Interviewer: What is the target?

Designer: An anti-sigma factor antagonist, possibly a single domain of it.

Interviewer: Here is its sequence: MIARLGTLGQEHPVTGVTIWRGCAVVHLAGELDLHNAPLLHRTLIELIDGGCRRVVVDATGLNFCDSVGLGVLIDAFKSMHAFSGELRLAAPDRNVRATLRMTGLIDVLGVRDTLQEVLDEFAD

And the starting minibinder: MELKTNYGGRPLTPEEEKEVDREYFELLEEAKDDPEMYALVKGLYKFYKYVQKLLKQGIIKPFN

The predicted pose of the binder on its target:
Amino acid sequence: MIARLGTLGQEHPVTGVTIWRGCAVVHLAGELDLHNAPLLHRTLIELIDGGCRRVVVDATGLNFCDSVGLGVLIDAFKSMHAFSGELRLAAPDRNVRATLRMTGLIDVLGVRDTLQEVLDEFAD
Amino acid sequence: MELKTNYGGRPLTPEEEKEVDREYFELLEEAKDDPEMYALVKGLYKFYKYVQKLLKQGIIKPFN
Repeated sequence: MIARLGTLGQEHPVTGVTIWRGCAVVHLAGELDLHNAPLLHRTLIELIDGGCRRVVVDATGLNFCDSVGLGVLIDAFKSMHAFSGELRLAAPDRNVRATLRMTGLIDVLGVRDTLQEVLDEFAD
Repeated sequence: MELKTNYGGRPLTPEEEKEVDREYFELLEEAKDDPEMYALVKGLYKFYKYVQKLLKQGIIKPFN
């Protein structure tokens, strides 16, 4: 039995979207990979097309991300910057943070240890 | 083991790229008997190269 079956019931990587002081907070959980990355991509594109220009991806519940998941984040980041907006990532666990560091995305996505740190910087 | 690839999300010098390559190749060697880990690390290495390309082209830049 594959231990990764612990992702049962969390196919969709987005568990919710909340609005905080004019920015969208996209809450992730579980794993982000080839199988569910399109669902995250759709969520981010819908926010951008709907006029949202400040997005924080909350990785508090995210425990795995591969290069396909990173591709979604970067594509959304590029789209947001094309509209003079921002996309940030917050609160990755140790494994996800290591993946972001290995690929050089920590400073690109303005990663912080907590969601509140990113939100405080947006409020400034 | 963590990489020291976080140079502020900037284009790396050729010397820094050689060091990152060495670190990735060590991880691939460590994963040689674990096909899933090997594929993951290889995918991350290719994506790292892509990120460097975007940085060198000015398509992405560090958050300031």

Where is the site?

Designer: It spans a largely hydrophobic helical surface, including the target's L70, I74 and M102, and neighbouring loops. Residues we name from F64 upward are the target's; lower numbers are the binder's. All structures and outcomes here are computed, not measured.

Interviewer: How would you classify K61->S for affinity: enhancing, neutral or detrimental?

Designer: Neutral, by prediction. Lysine and serine at this loop position both just graze the target's F77 and V108, so there seems little to lose. K61 stays.

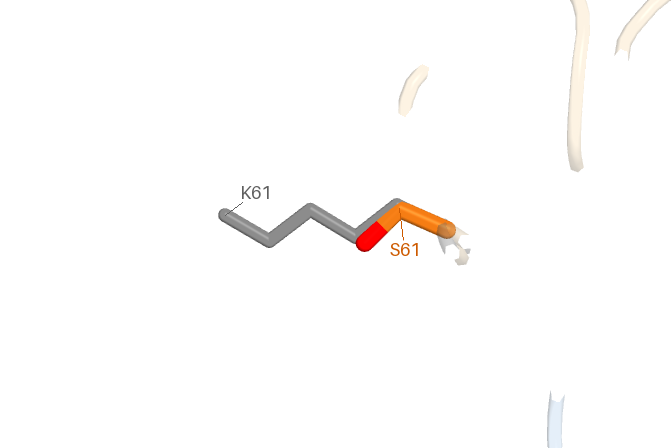
K61->S, with old side chains gray, new ones orange and target residues blue throughout the close-ups, though none of the target is near enough to appear here. Throughout, dashed lines are the polar contacts of just the one model drawn; the text counts only contacts that most of the models share.

Interviewer: Where does Y24->F stand against the running best?

Designer: About level in predicted binding. In the binder's first helix, phenylalanine still rests on the target's M102 but lacks tyrosine's hydrogen bond to that residue's backbone. The bond appears dispensable. Y24 stays.

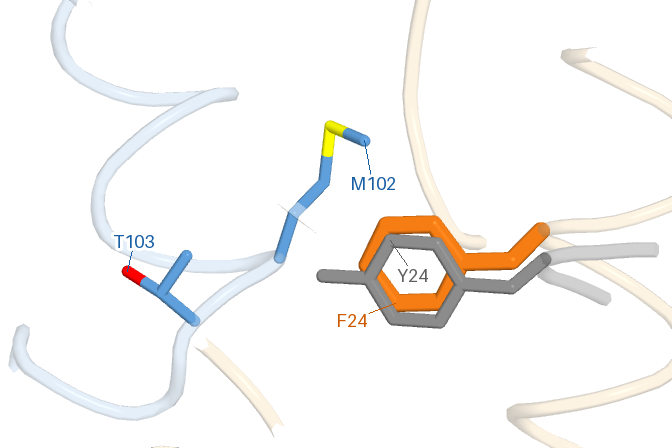
Y24->F beside the target's M102 and T103.

Interviewer: Is the target bound less tightly after F47->I?

Designer: No, more tightly, the prediction says. In the second helix, phenylalanine touches the target's S67, L70, G71, I74, T103 and L105; isoleucine keeps only S67, L70 and T103. L40 leaves F64, but Y50 now meets I74 and hydrogen-bonds to D75, while L54 reaches K78. A smaller side chain may let the helix settle better. This becomes the running best.

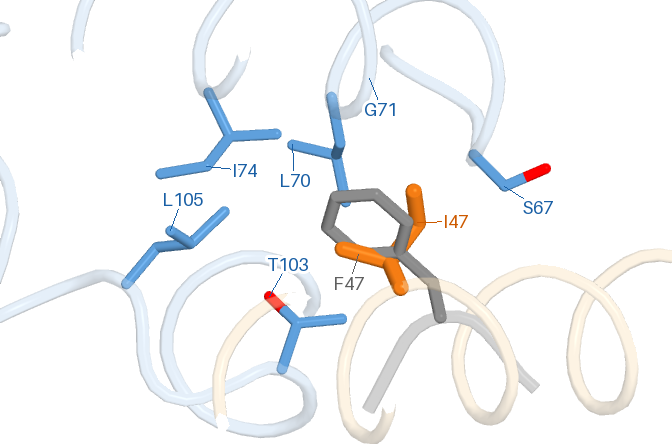
F47->I among the target's S67, L70, G71, I74, T103 and L105.

Interviewer: What happens to affinity with G8->L, Y48->W and L54->V together?

Designer: Predicted affinity falls steeply. Beforehand, the loop residue G8 makes a backbone hydrogen bond to the target's D107, while Y48 and L54 in the second helix lie against T103 and K78. Afterwards the binder has no reliable placement, so I can't single out a swap. All are dropped.

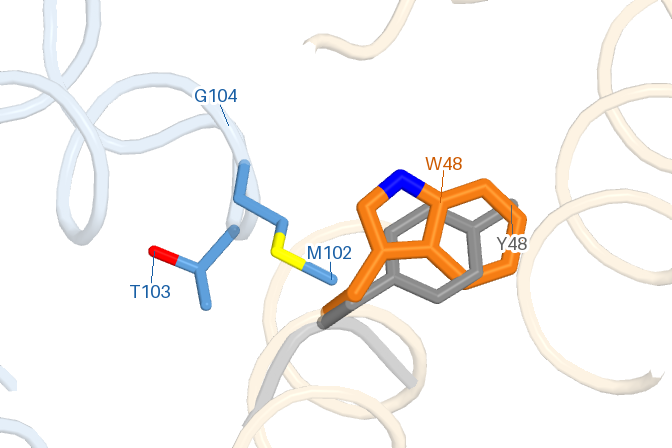
Y48->W near the target's M102, T103 and G104.

Interviewer: Suppose Y24->L, L44->I and F63->Y go in. What does binding do?

Designer: It decreases sharply in the prediction. These positions span the site: Y24 on the target's M102, L44 in the second helix on T99, M102 and T103, and F63 in the tail on R88 and G110. The new pose is too uncertain to show which swap matters, and none is kept.

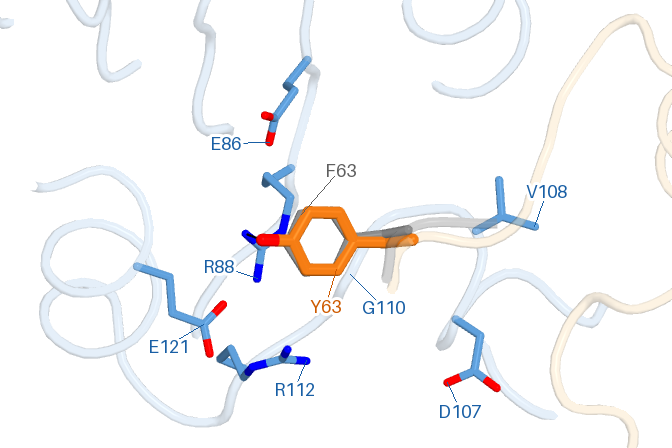
F63->Y with the target's E86, R88, D107 and R112.

Interviewer: Would a design with N6->Y, I47->F and F63->R bind more weakly or more strongly?

Designer: More weakly, by prediction. In the opening loop, Y6 extends asparagine's contact with the target's I106 to R101 and hydrogen-bonds to the I106 and D107 backbone. R63 gains salt bridges to E86 and E121 but sits near the like-charged R88 and R112. F47 regains G71 and I74, while Y50 loses I74. Repulsion or the returning ring could outweigh the gains; the running best stands.

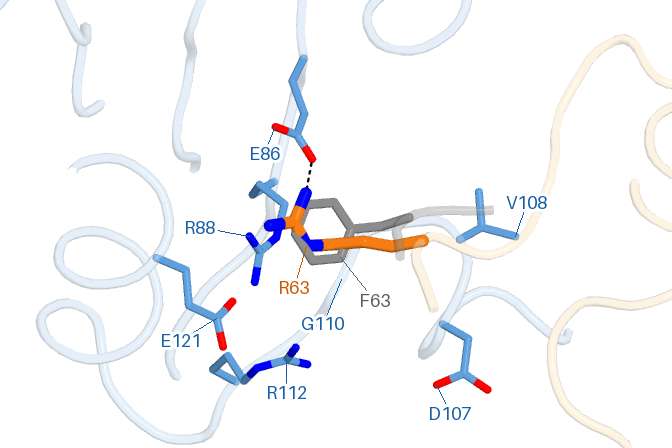
F63->R among the target's E86, R88, R112 and E121.

Interviewer: How do you classify L3->M, L27->H and I47->F together?

Designer: As strongly detrimental to predicted affinity. M3 keeps leucine's contact with the target's M102, H27 in the first helix loses a marginal one, and F47 spreads back onto G71, I74 and L105. Phenylalanine there is suspect, given the earlier swap, but isn't isolated here. All are discarded.

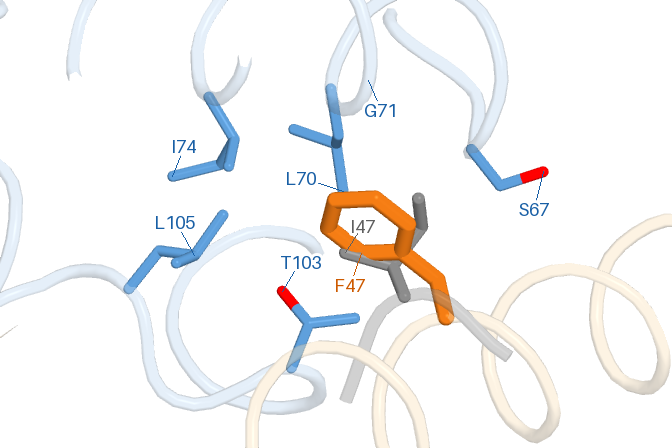
I47->F facing the target's L70, G71, I74 and L105.

Interviewer: Where does a design with L27->Q, I59->L and I60->F stand?

Designer: Far behind the running best in predicted binding. Position 27 still only brushes the target's M102. In the tail, L59 gives up K78 for a faint touch on H81, and F60 keeps F77 but trades K78 for V108. Y50 also loses its bond to D75. The tail may fit less well around K78, though no single swap can be blamed. None stays.

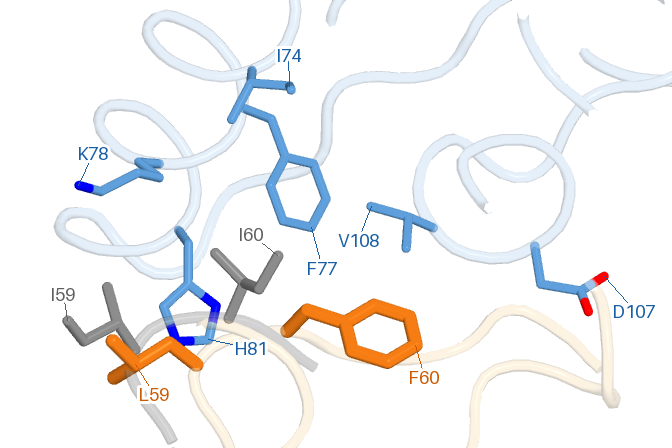
I59->L and I60->F near the target's F77, K78, H81 and V108.

Interviewer: Is the target held less tightly after E2->D?

Designer: No, the modelled grip tightens. Glutamate in the opening loop has no stable contact, whereas aspartate lies against the target's A98 and R101 and forms a salt bridge with R101. M1 reaches M102, I47 reaches I74 and Y50 bonds to K78, although T5, N6 and G8 lose contacts. The shorter acid seems to pair better in this shifted pose, now the running best.

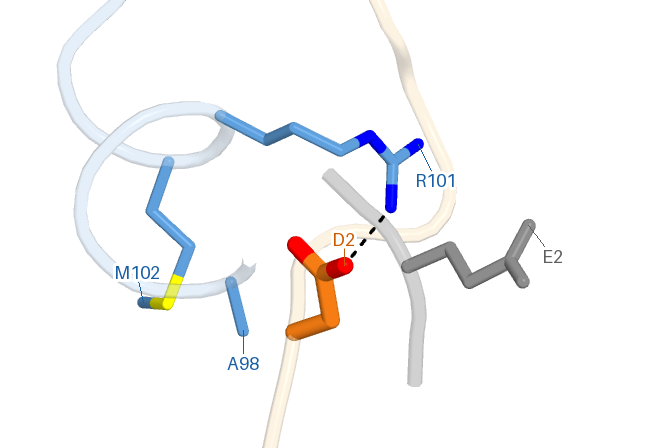
E2->D by the target's A98, R101 and M102, with the old binder overlaid on the new pose.

Interviewer: What happens to affinity with L44->S?

Designer: The predicted fall is large. Leucine covers the target's T99, M102 and T103; small, polar serine reaches only M102. D2's salt bridge goes too, and new contacts from T5 evidently don't compensate. This spot probably needs hydrophobic bulk, so L44 stays.

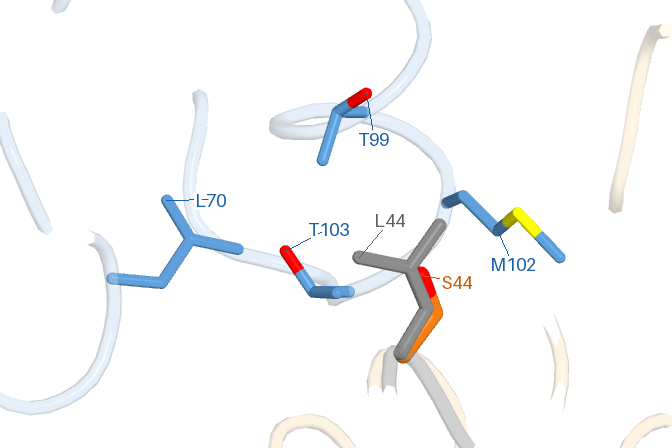
L44->S opposite the target's L70, T99, M102 and T103.

Interviewer: Suppose we introduce D2->W. What does binding do?

Designer: It is predicted to decrease. Tryptophan lies on the target's A98 and M102 but cannot replace the salt bridge to R101, and M1 loses M102. A well-placed charge seems worth more here than a large ring. D2 stays.

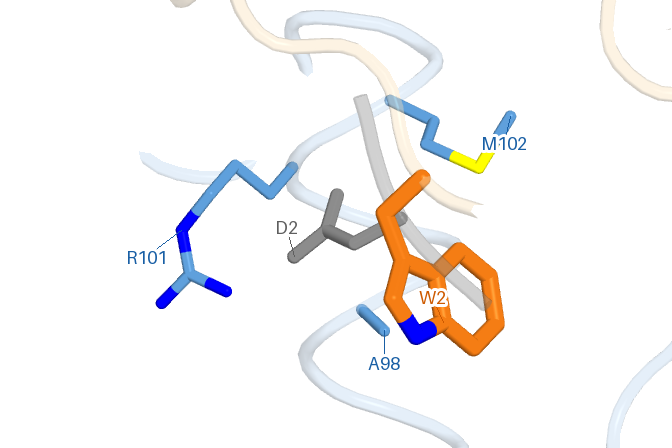
D2->W beside the target's A98, R101 and M102.

Interviewer: Would V51->A bind more weakly or more strongly?

Designer: More weakly, by prediction. Valine in the second helix sits against the target's L105, whereas alanine only skims I74, T103 and L105. Y50's bond to K78 also goes. A lone methyl probably underfills this hydrophobic patch, so V51 remains.

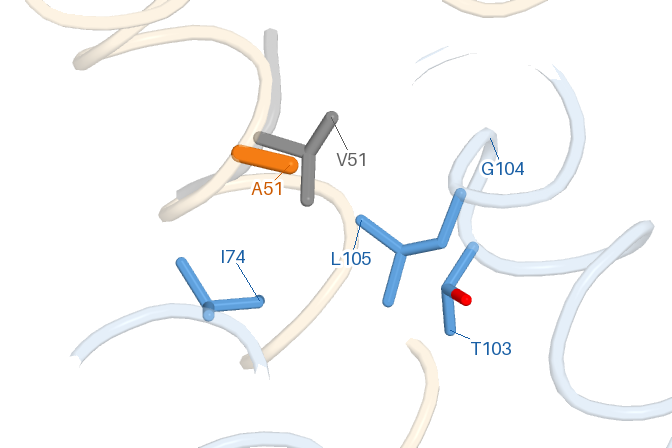
V51->A near the target's I74, T103 and L105.

Interviewer: Is L54->D enhancing, neutral or detrimental?

Designer: Neutral for predicted affinity. Leucine's packing against the target's K78 gives way to a salt bridge. Lysine offers both a hydrocarbon stem and a charged tip, so this may be an even trade. L54 stays.

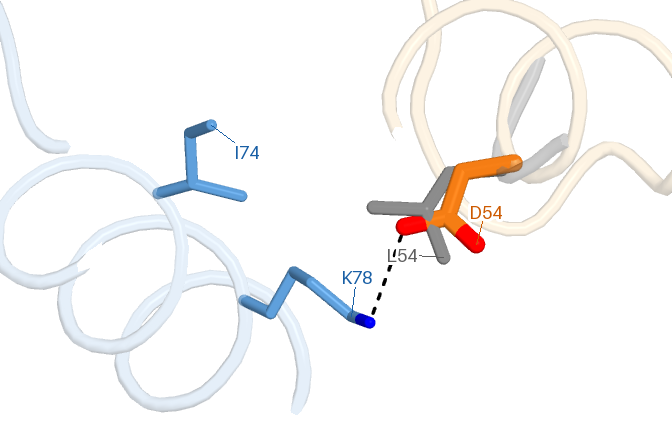
L54->D with the target's I74 and K78.

Interviewer: Where does L54->V alone stand?

Designer: Far behind in predicted binding. Valine loses the target's K78, having neither leucine's reach nor aspartate's charge. It also suits helices less well than leucine, but the contacts alone don't explain so large a drop. It may have contributed to the earlier loss alongside G8->L and Y48->W. Again L54 stays.

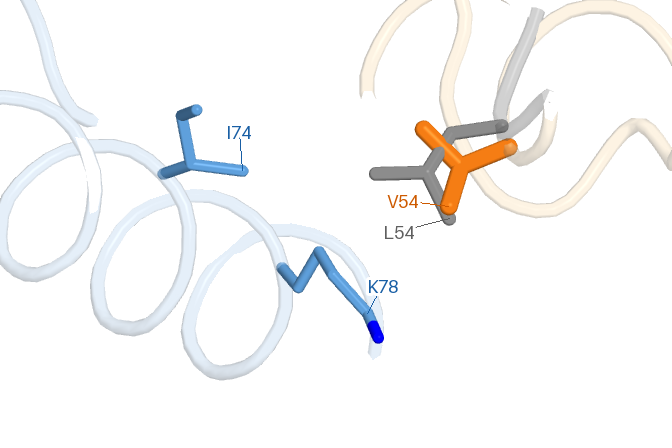
L54->V with the target's I74 and K78.

Interviewer: Is the target bound less tightly after L40->F, P62->K and F63->T?

Designer: No, more tightly in the prediction. In the second helix, F40 keeps leucine's contact with the target's D66 and adds F64. K62 lies against D107, as proline does. T63 retains the contacts with R88 and G110 and the backbone bond to D107, adding a hydrogen bond to V108's backbone. K61 now reaches H81. The ring and the extra bond could both help, but the credit can't be divided. All three enter the running best.

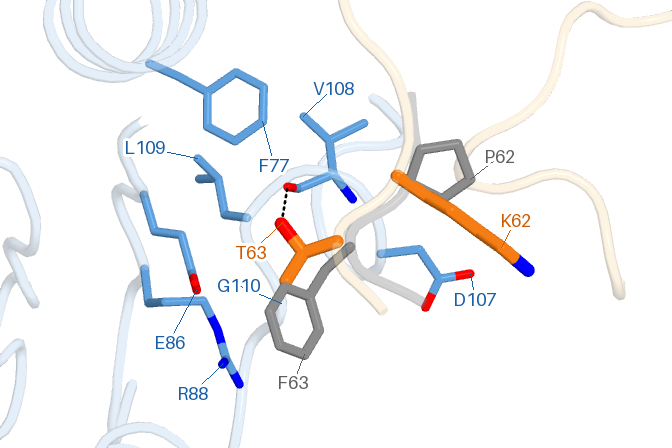
F63->T and P62->K near the target's R88, D107, V108 and G110.

Interviewer: What happens to affinity with Y50->F?

Designer: Predicted affinity falls. The ring still lies on the target's I74, but without the hydroxyl it cannot hydrogen-bond to D75. This hydroxyl seems to matter more than Y24's, and Y50 is retained.

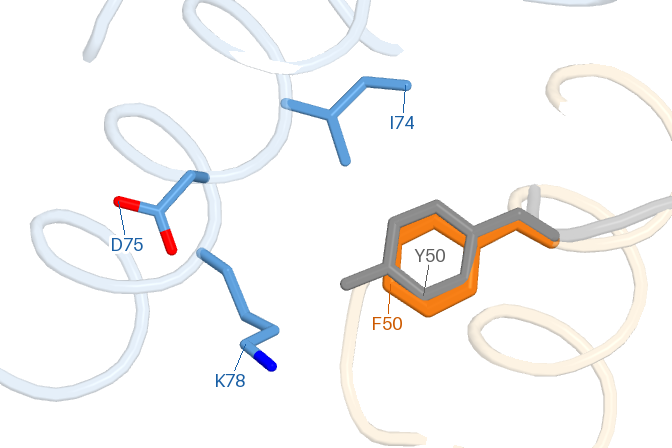
Y50->F beside the target's I74, D75 and K78.

Interviewer: And if L54->E goes in, what does binding do?

Designer: It stays about the same in the prediction. Like aspartate, glutamate replaces packing on the target's K78 with a salt bridge. That may offset losses nearby: Y50's bond to D75, V51 on I74 and I59 on K78. L54 is kept.

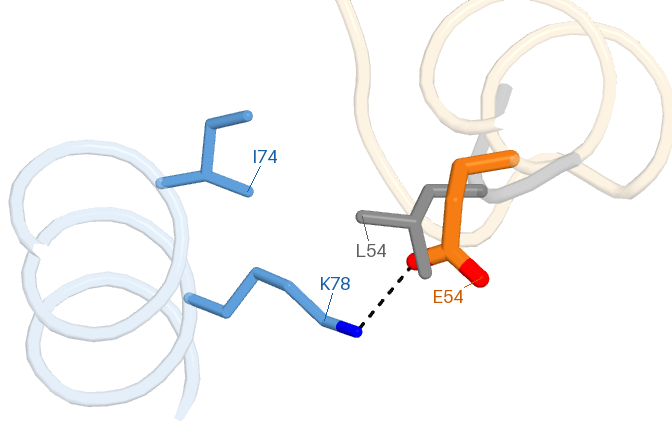
L54->E with the target's I74 and K78.

Interviewer: Which design is best overall?

Designer: The one carrying E2->D, L40->F, F47->I, P62->K and F63->T. Its predicted binding is far better than the start's, and its modelled interface is confident.

Its sequence is: MDLKTNYGGRPLTPEEEKEVDREYFELLEEAKDDPEMYAFVKGLYKIYKYVQKLLKQGIIKKTN

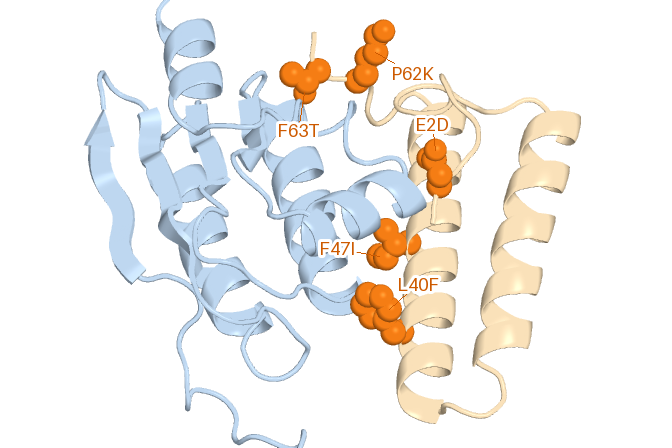
The final complex, with the target pale blue, the binder pale orange and side chains that differ from the start as orange spheres.

Interviewer: So what does this target want from a binder?

Designer: The predictions favor a fitted hydrophobic face on the binder's second helix: leucine at 44 against the target's T99, M102 and T103, isoleucine at 47 against L70 and I74, and valine at 51 against L105. Around it, they favor aspartate at 2 for R101, tyrosine at 50 for D75, and leucine or an acid at 54 for K78. Tyrosine or phenylalanine serves at 24, on M102. F40, K62 and T63 are supported only as a group, with the tail bonding to the target's backbone at D107 and V108.

They argue against serine at 44, alanine at 51, valine at 54, tryptophan at 2 and phenylalanine at 47 or 50. As position 47 suggests, a side chain that touches more of the target can still be the poorer fit.